Q: What is the target?

A: It is the bifunctional protein PyrR from Actinomycetes, or possibly one domain of it. All structures and outcomes here are model predictions, so experiments might disagree.

Q: The target sequence is: MMARAVLSQADISRALTRISHEILESNRGSSDLVILGIPTRGVILARRIAETIARIEPDAAPPQAGALDVTMYRDDLTRTRTRTPQPTELPPGGIDGKTVVLVDDVLYSGRTIRAAFDALSDLGRARAVRLAVLVDRGHREFPIRADFVGKNLPSSTRERINVCLSEVDGEDAVTIDDAAPADAAATEGGEA

The starting minibinder is: HGEKVELTEEQERFIKSFISFVKLLFGRGPPTERQLRLIRRYARWMIREFGPKVADRATEEFKREARKEPNPYARKGLLEALRILKEEARKQ

Co-folded model of the target and the binder:
């Protein structure tokens, strides 16, 4: 196993702080922001971003974070055999008229984000939808681009990018290793 | 009898989230066929992965929530989800 660290805890913290500032600038503040994370690690990142925005603008109403389940919208459902989905949780008021910022840990093929757009269409009519990812690793199979990127990490398809967050993994780090794909959907869909 | 099935924290969270999601999904109008298929996928997953005892508990919780739900769209959605859950449980 040849895993190597490419982002430390400090690197992740700086990336999320920068993303938070960028979100605020693009949205003219935090009013009418809804920040939705794609489970599991996207929800954690969304909570951290919402908390950071609240710290940056303490006199404004803080943005609310939620969770957007994409599991039942994926076109490769055979890979959901053991993972418990987190059914969607929206803040009060839903997404109607809101600017929704989707948050995921890794952007790869774009298949996860395509599923997220389908999920949003069942929930209301956002004024706008933006995409934030901690890592963009390339290898898109859909014409999908993130609006806010923590780190561009060009990688080969034989490499796996692992995002570790203290809330669920015990530490903050982004690592790369040479691992055989265990399952294409599990490797590429939101966990790689 | 009123015997309670013991559930793990994960299973309890799933049922609560599933009920909340049904209220969210259907609280704004009549359910669409697409939305009903989505609820069926959640129900089928739960029955397959958590088994019939968890499905029985979920059935009881959907009934309880429907009886106390004031929003008529959400109440109807909970009843639709309950019907789907019973249908899927019979197929196991």
């Amino acid at each position: 196993m040849m895993a190597r660290a490419v982002l430390s805890q400090a690197d992740i913290s700086r990336a999320l702080t920068r993303i938070s500032h960028e979100i605020l600038e693009s949205n003219r503040g935090s009013s009418d922001l809804v920040i939705l994370g794609i489970p599991t690690r996207g929800v954690i990142l969304a909570r951290r971003i919402a908390e950071t925005i609240a710290r940056i603008e303490p006199d404004a109403a803080p943005p609310q974070a939620g969770a957007l389940d994409v599991t039942m919208y994926r076109d490769d459902l055979t890979r959901t055999r053991t993972r418990t989905p987190q059914p969607t949780e929206l803040p009060p008021g839903g997404i109607d008229g809101k600017t929704v910022v989707l948050v995921d840990d890794v952007l790869y093929s774009g298949r996860t984000i395509r599923a997220a757009f389908d999920a949003l269409s069942d929930l209301g009519r956002a004024r706008a939808v933006r995409l934030a990812v901690l890592v963009d690793r390339g290898h898109r199979e859909f014409p999908i681009r993130a609006d806010f990127v923590g780190k561009n990490l060009p990688s080969s398809t034989r490499e796996r990018i692992n995002v570790c967050l203290s809330e669920v993994d015990g530490e903050d780090a982004v690592t790369i290793d040479d691992a055989a794909p265990a399952d294409a959907a599990a490797t590429e869909g939101g966990e790689a | 009898h009123g015997e309670k099935v013991e559930l793990t924290e994960e299973q309890e969270r799933f049922i609560k989230s599933f009920i909340s999601f049904v209220k969210l999904l259907f609280g704004r109008g009549p359910p669409t066929e697409r939305q009903l298929r989505l609820i069926r996928r959640y129900a089928r997953w739960m029955i397959r992965e958590f088994g019939p005892k968890v499905a029985d508990r979920a059935t009881e919780e959907f009934k309880r929530e429907a009886r106390k739900e004031p929003n008529p769209y959400a109440r109807k959605g909970l009843l639709e989800a309950l019907r789907i859950l019973k249908e899927e449980a019979r197929k196991q």

Where do they meet?

A: Binder helices 1 and 2 cover the target's Met72 and Tyr73, its loop from Thr84 to Leu90, and an edge formed by Asp96, Asp122 and Leu123.

Q: What does W45R do in binder helix 2?

A: Trp45 rests against target Met72, Thr84 and Pro85. Predicted binding is about the same, so the start remains the working design. Arginine keeps Met72 and hydrogen-bonds to target Thr82, perhaps offsetting the lost packing.

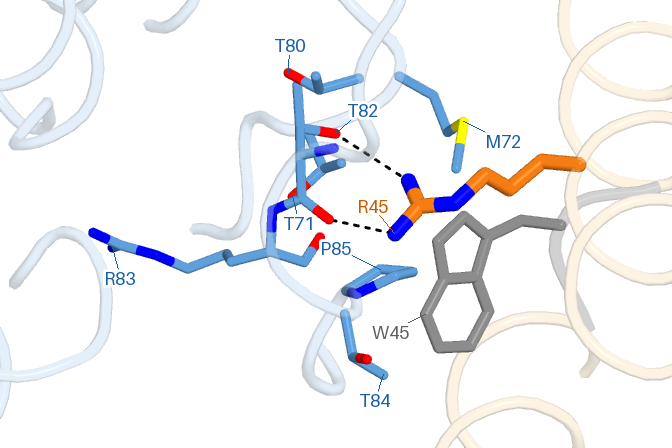
W45R is shown near target Met72, Thr82 and Pro85, with the old side chain gray, the new one orange and target residues blue. The close-ups each come from a single predicted structure, whose polar contacts are dashed; the text follows the consensus of the predictions, so the two can differ.

Q: What about S17D+L24S+R28Q in helix 1?

A: Ser17 touches target Pro87, Leu24 meets Leu90 and Leu123, and Arg28 forms a salt bridge with Asp96. Predicted binding is weaker. The binder shifts: Asp17 retains Pro87, Ser24 only grazes Leu90, and Gln28 meets Gly93. Lost hydrophobic contact and charge pairing may both contribute.

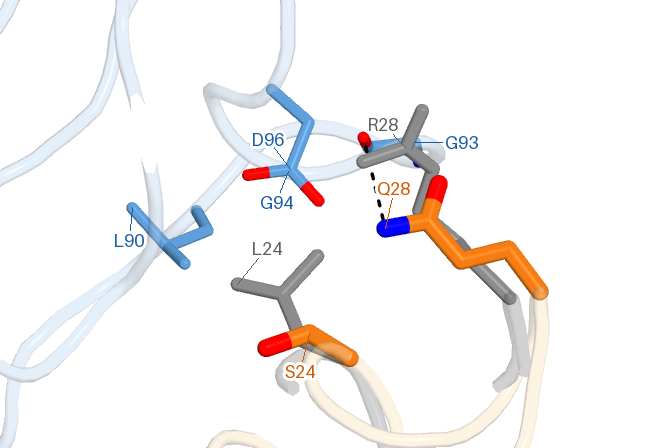
R28Q and L24S appear with target Leu90, Gly93 and Asp96.

Q: And L24V alone?

A: Shortening the leucine that touches target Leu90 and Leu123 gives weaker predicted binding. Valine keeps only Leu90, suggesting that reach matters here as well as hydrophobicity.

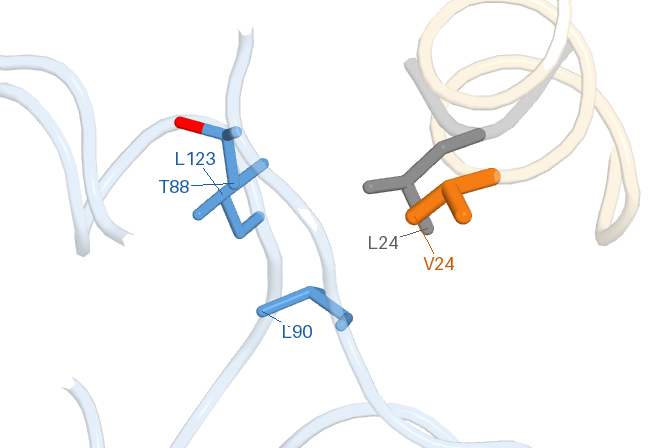
L24V is shown with target Thr88, Leu90 and Leu123.

Q: How does F21Y+R41K+W45A fare?

A: Phe21 contacts target Pro87 and Thr88, Arg41 bonds to Met72's backbone and touches Leu77, and Trp45 covers Met72, Thr84 and Pro85. This candidate has weaker predicted binding. In a shifted pose, Tyr21 meets Met72 and Tyr73, Lys41 makes little contact, and Ala45 touches Leu77. Helix 2 probably loses grip, though no edit is isolated.

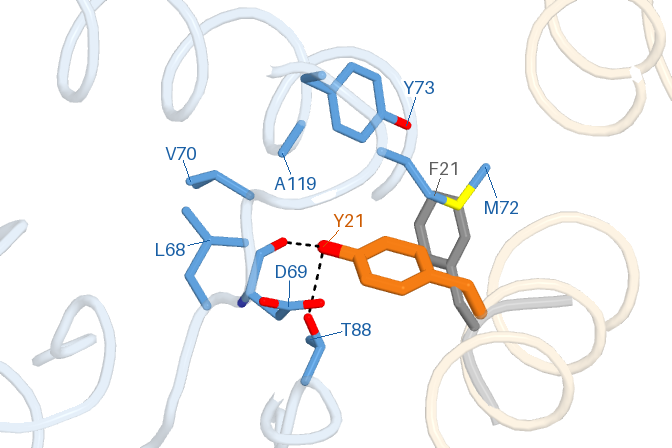
F21Y appears among target Met72, Tyr73 and Thr88.

Q: What happens with L25F+R28K+R48S?

A: Leu25 lies against target Asp122, Arg28 pairs with Asp96, and Arg48 brushes Arg81. Predicted binding comes out weaker. Phe25 adds Leu123, Lys28 keeps the bridge, and Ser48 has no lasting contact, which leaves the decline unexplained.

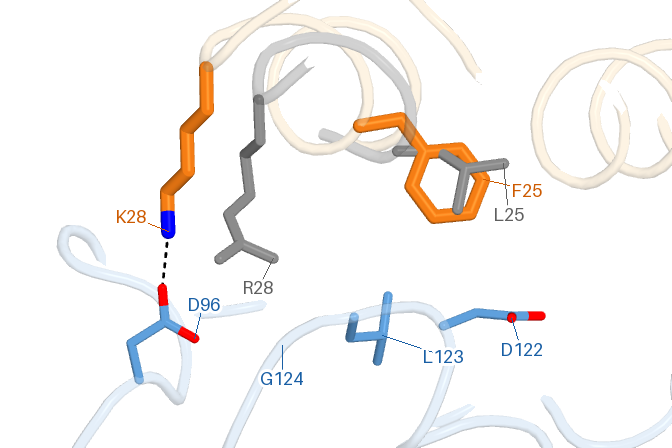
R28K and L25F are drawn with target Asp96, Asp122 and Leu123.

Q: And F14A in helix 1?

A: Phe14 sits on target Pro85 and Pro87. Predicted binding is stronger, and this becomes the working design. Alanine makes no steady contact, but binder Phe21 moves onto target Tyr73, and Leu24 trades Leu90 for Thr88. Removing the ring may let the helix settle better.

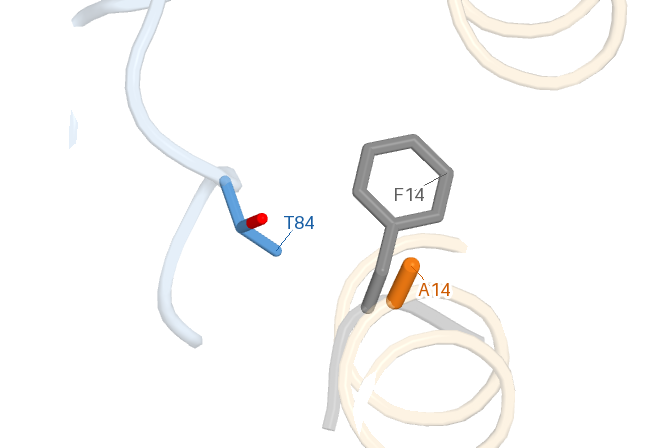
F14A is shown with target Thr84.

Q: From there, what does E10N+A14K+L38Y do?

A: Glu10 hydrogen-bonds to target Thr84, Ala14 has no partner, and Leu38 in helix 2 contacts Met72 and Tyr73. Predicted binding is far weaker. The binder cannot be placed reliably, so contacts offer no explanation.

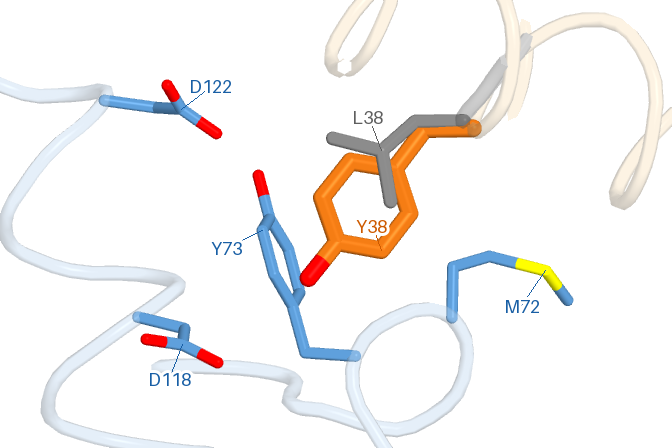
L38Y is overlaid on the earlier pose near target Met72 and Tyr73.

Q: What about R28K by itself?

A: Arg28 pairs with target Asp96. Predicted binding hardly changes, and the edit is not kept. Lysine preserves the salt bridge, so either positive side chain appears to serve.

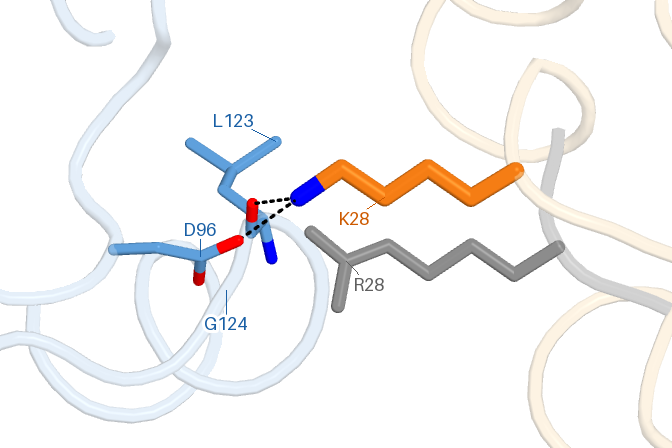
R28K appears with target Asp96, Leu123 and Gly124.

Q: And F21L+R28D+L38V?

A: Phe21 and Leu38 both touch target Met72 and Tyr73, while Arg28 bridges to Asp96. The result is weaker predicted binding. Leu21 and Asp28 lose steady contact, and Val38 keeps only Tyr73. Placing a negative charge near Asp96 is one plausible cost.

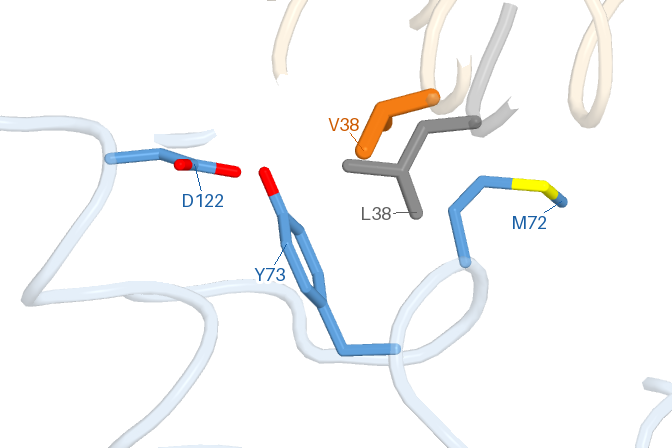
L38V is drawn with target Met72, Tyr73 and Asp122.

Q: What does E10D do?

A: Glu10 hydrogen-bonds to target Thr84. Predicted binding stays level, and the working design is unchanged. The shorter aspartate loses that bond, which apparently contributes little.

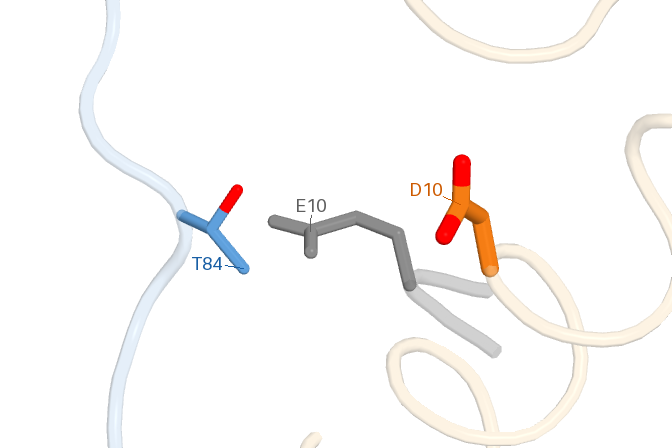
E10D is shown near target Thr84.

Q: How about L38N?

A: Leu38 leans on target Met72 and Tyr73. Predicted binding is similar, so leucine stays. Asparagine touches both, and new hydrogen bonds from binder Ser17 may balance packing lost along helix 2.

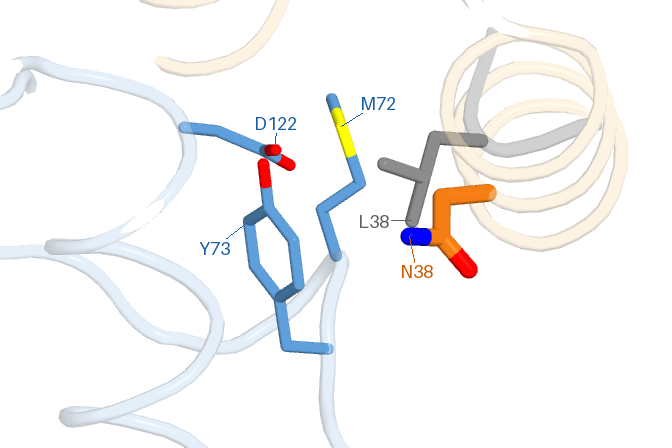
L38N appears beside target Met72 and Tyr73.

Q: What comes of E10D+R13Q+S20R in helix 1?

A: Glu10 bonds to target Thr84, Arg13 has no steady partner, and Ser20 skims Pro87 and Thr88. Predicted binding is stronger, and all three edits enter the working design. Asp10 only grazes Thr84, but Gln13 bonds to the backbone of Thr84 and Pro85. Arg20 lies along Pro87 and bonds to Thr88's backbone. Since E10D alone is neutral, these long polar side chains reaching the loop's backbone probably explain the gain.

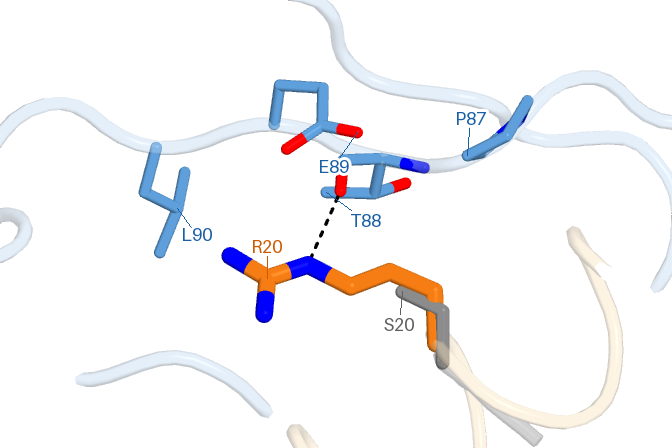
S20R is shown with target Pro87, Thr88 and Glu89.

Q: And D10N+K16E+L38V?

A: Asp10 brushes target Thr84, Lys16 touches Pro87, and Leu38 meets Tyr73. Here predicted binding is weaker. Asn10 and Val38 keep similar contacts, while Glu16 nearly leaves Pro87. Binder Gln13 and Arg20 also lose bonds to the target backbone, suggesting a looser hold on the loop.

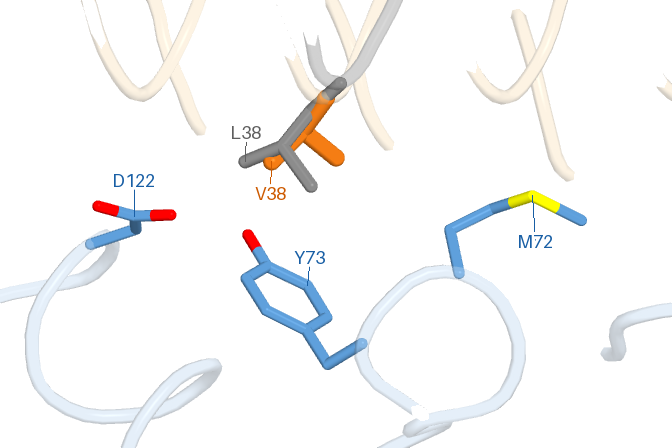
L38V appears near target Met72, Tyr73 and Asp122.

Q: What does L25I change?

A: Leu25 rests on target Asp122. Predicted binding is much the same, so the edit is set aside. Isoleucine merely skims Tyr73, but binder Arg28 and Gln35 gain hydrogen bonds to target Leu123 and Asp122, possibly compensating.

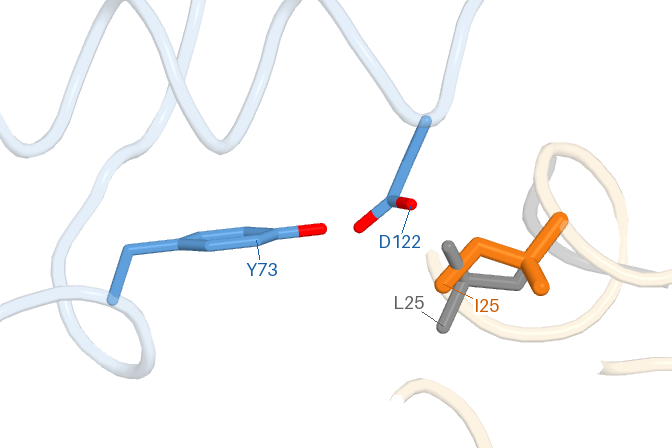
L25I is drawn with target Tyr73 and Asp122.

Q: How does S17R+F21N+R41N fare?

A: Ser17 lines target Pro85 through Pro87, Phe21 contacts Met72 and Tyr73, and Arg41 bonds to the backbone of Met72 and Arg74. Predicted binding becomes far weaker. Arg17 and Asn21 both engage target Asp69, but Asn41 scarcely reaches Leu77 and binder Gln13 loses its loop bonds. The new polar contacts seem a poor trade for the backbone bonds.

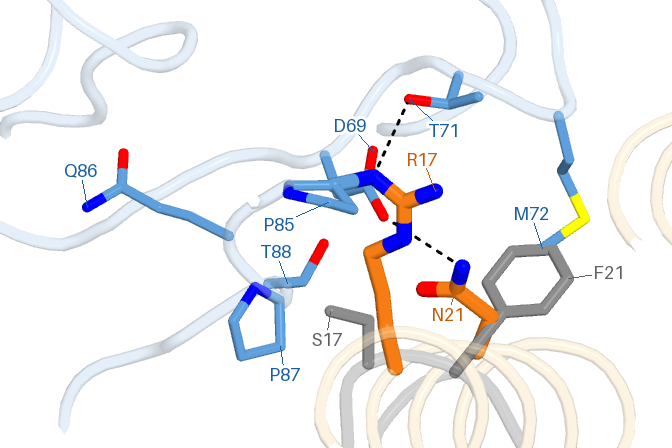
S17R and F21N appear with target Asp69, Met72 and Pro87.

Q: What about K4H+R20Q+W45R?

A: Lys4, in a binder loop, has no steady contact. Arg20 holds target Pro87 and Thr88, and Trp45 spans Met72, Leu77, Thr82, Thr84 and Pro85. This candidate has far weaker predicted binding. His4 stays unengaged and Gln20 keeps the Thr88 bond, but Arg45 only grazes Arg74 and Asp76, and Gln13's loop bonds disappear. Losing the broad ring may matter, although W45R alone is tolerated in the starting design.

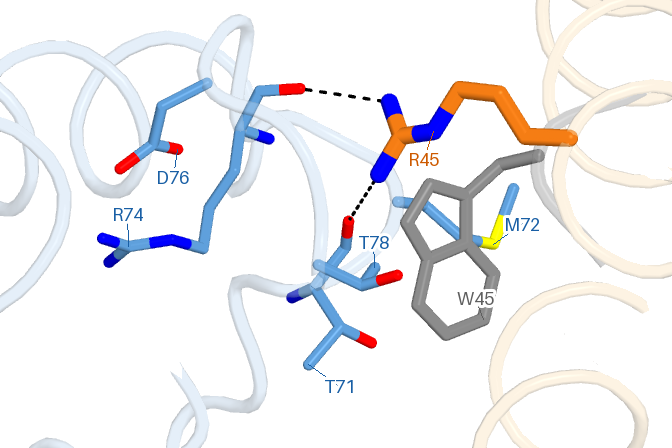
W45R is shown with target Met72, Arg74 and Asp76.

Q: And S17A+F21L+L25I?

A: Ser17 bonds to the backbone of target Pro85, Phe21 touches Met72 and Tyr73, and Leu25 meets Asp122. Stronger predicted binding makes this the working design. Ala17 fits against Pro85 through Pro87, Leu21 just brushes Tyr73, and Ile25 retains Asp122. Binder Arg28 and Gln35 gain the bonds seen with L25I alone. That edit is neutral by itself, so smaller side chains at 17 and 21 may help the helix seat.

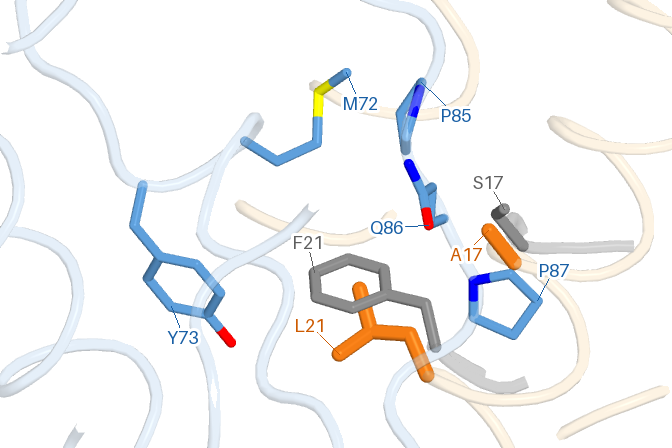
S17A and F21L are drawn with target Tyr73, Pro85 and Pro87.

Q: What does R34Y do in helix 2?

A: Arg34 forms a salt bridge with target Asp122. With tyrosine, predicted binding is far weaker, and no dependable arrangement of the complex emerges. The lost charge pair is a likely cause, though the ring may also fit poorly.

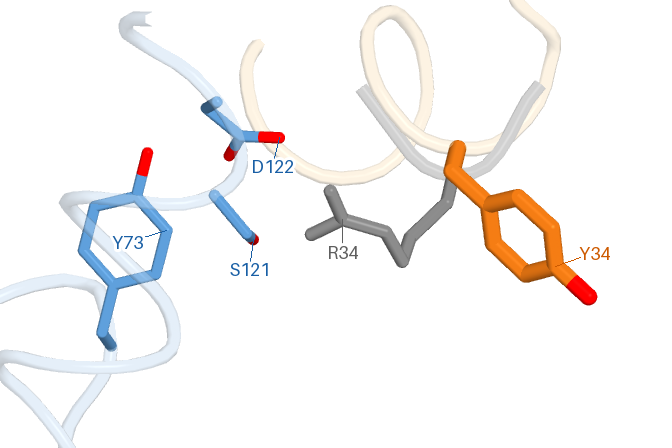
R34Y is overlaid on the earlier pose near target Tyr73, Ser121 and Asp122.

Q: Which design is best overall?

A: The one carrying E10D+R13Q+F14A+S17A+S20R+F21L+L25I, whose predicted binding is far stronger than the start's, with a confidently modelled interface. Its sequence is: HGEKVELTEDQEQAIKAFIRLVKLIFGRGPPTERQLRLIRRYARWMIREFGPKVADRATEEFKREARKEPNPYARKGLLEALRILKEEARKQ

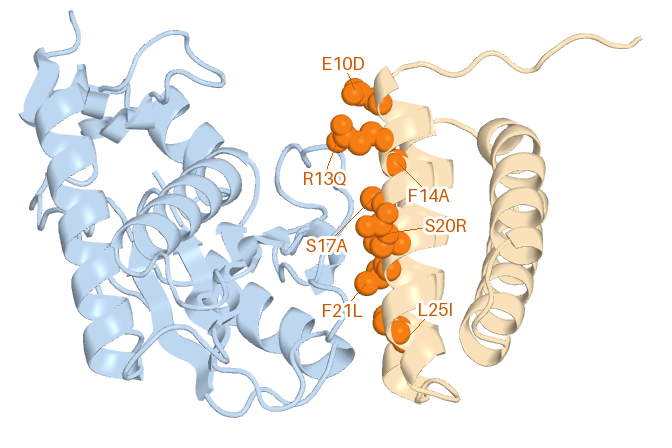
The whole final complex shows the target in pale blue, the binder in pale orange and side chains differing from the start as orange spheres.

Q: What does this target want from a binder?

A: On binder helix 1, the predictions favor small side chains at 14 and 17 beside the target's proline-containing loop, with Gln13 and Arg20 reaching its backbone. They also favor leucine's hydrophobic reach at 24 and a positive charge at 28 facing target Asp96. Position 21 need not be aromatic.

On helix 2, they favor Arg34 and Gln35 against target Asp122, and Arg41 bonding to the backbone of Met72 and Arg74. Binder Leu38, Tyr42 and Trp45 cover the patch around target Met72, although asparagine is tolerated at 38.

The clearest things to avoid are phenylalanine at 14, a shorter side chain at 24 and tyrosine at 34. Removing the positive charge at 28, replacing Arg41 or putting valine or tyrosine at 38 also looks unfavorable, but that evidence comes only from combined edits.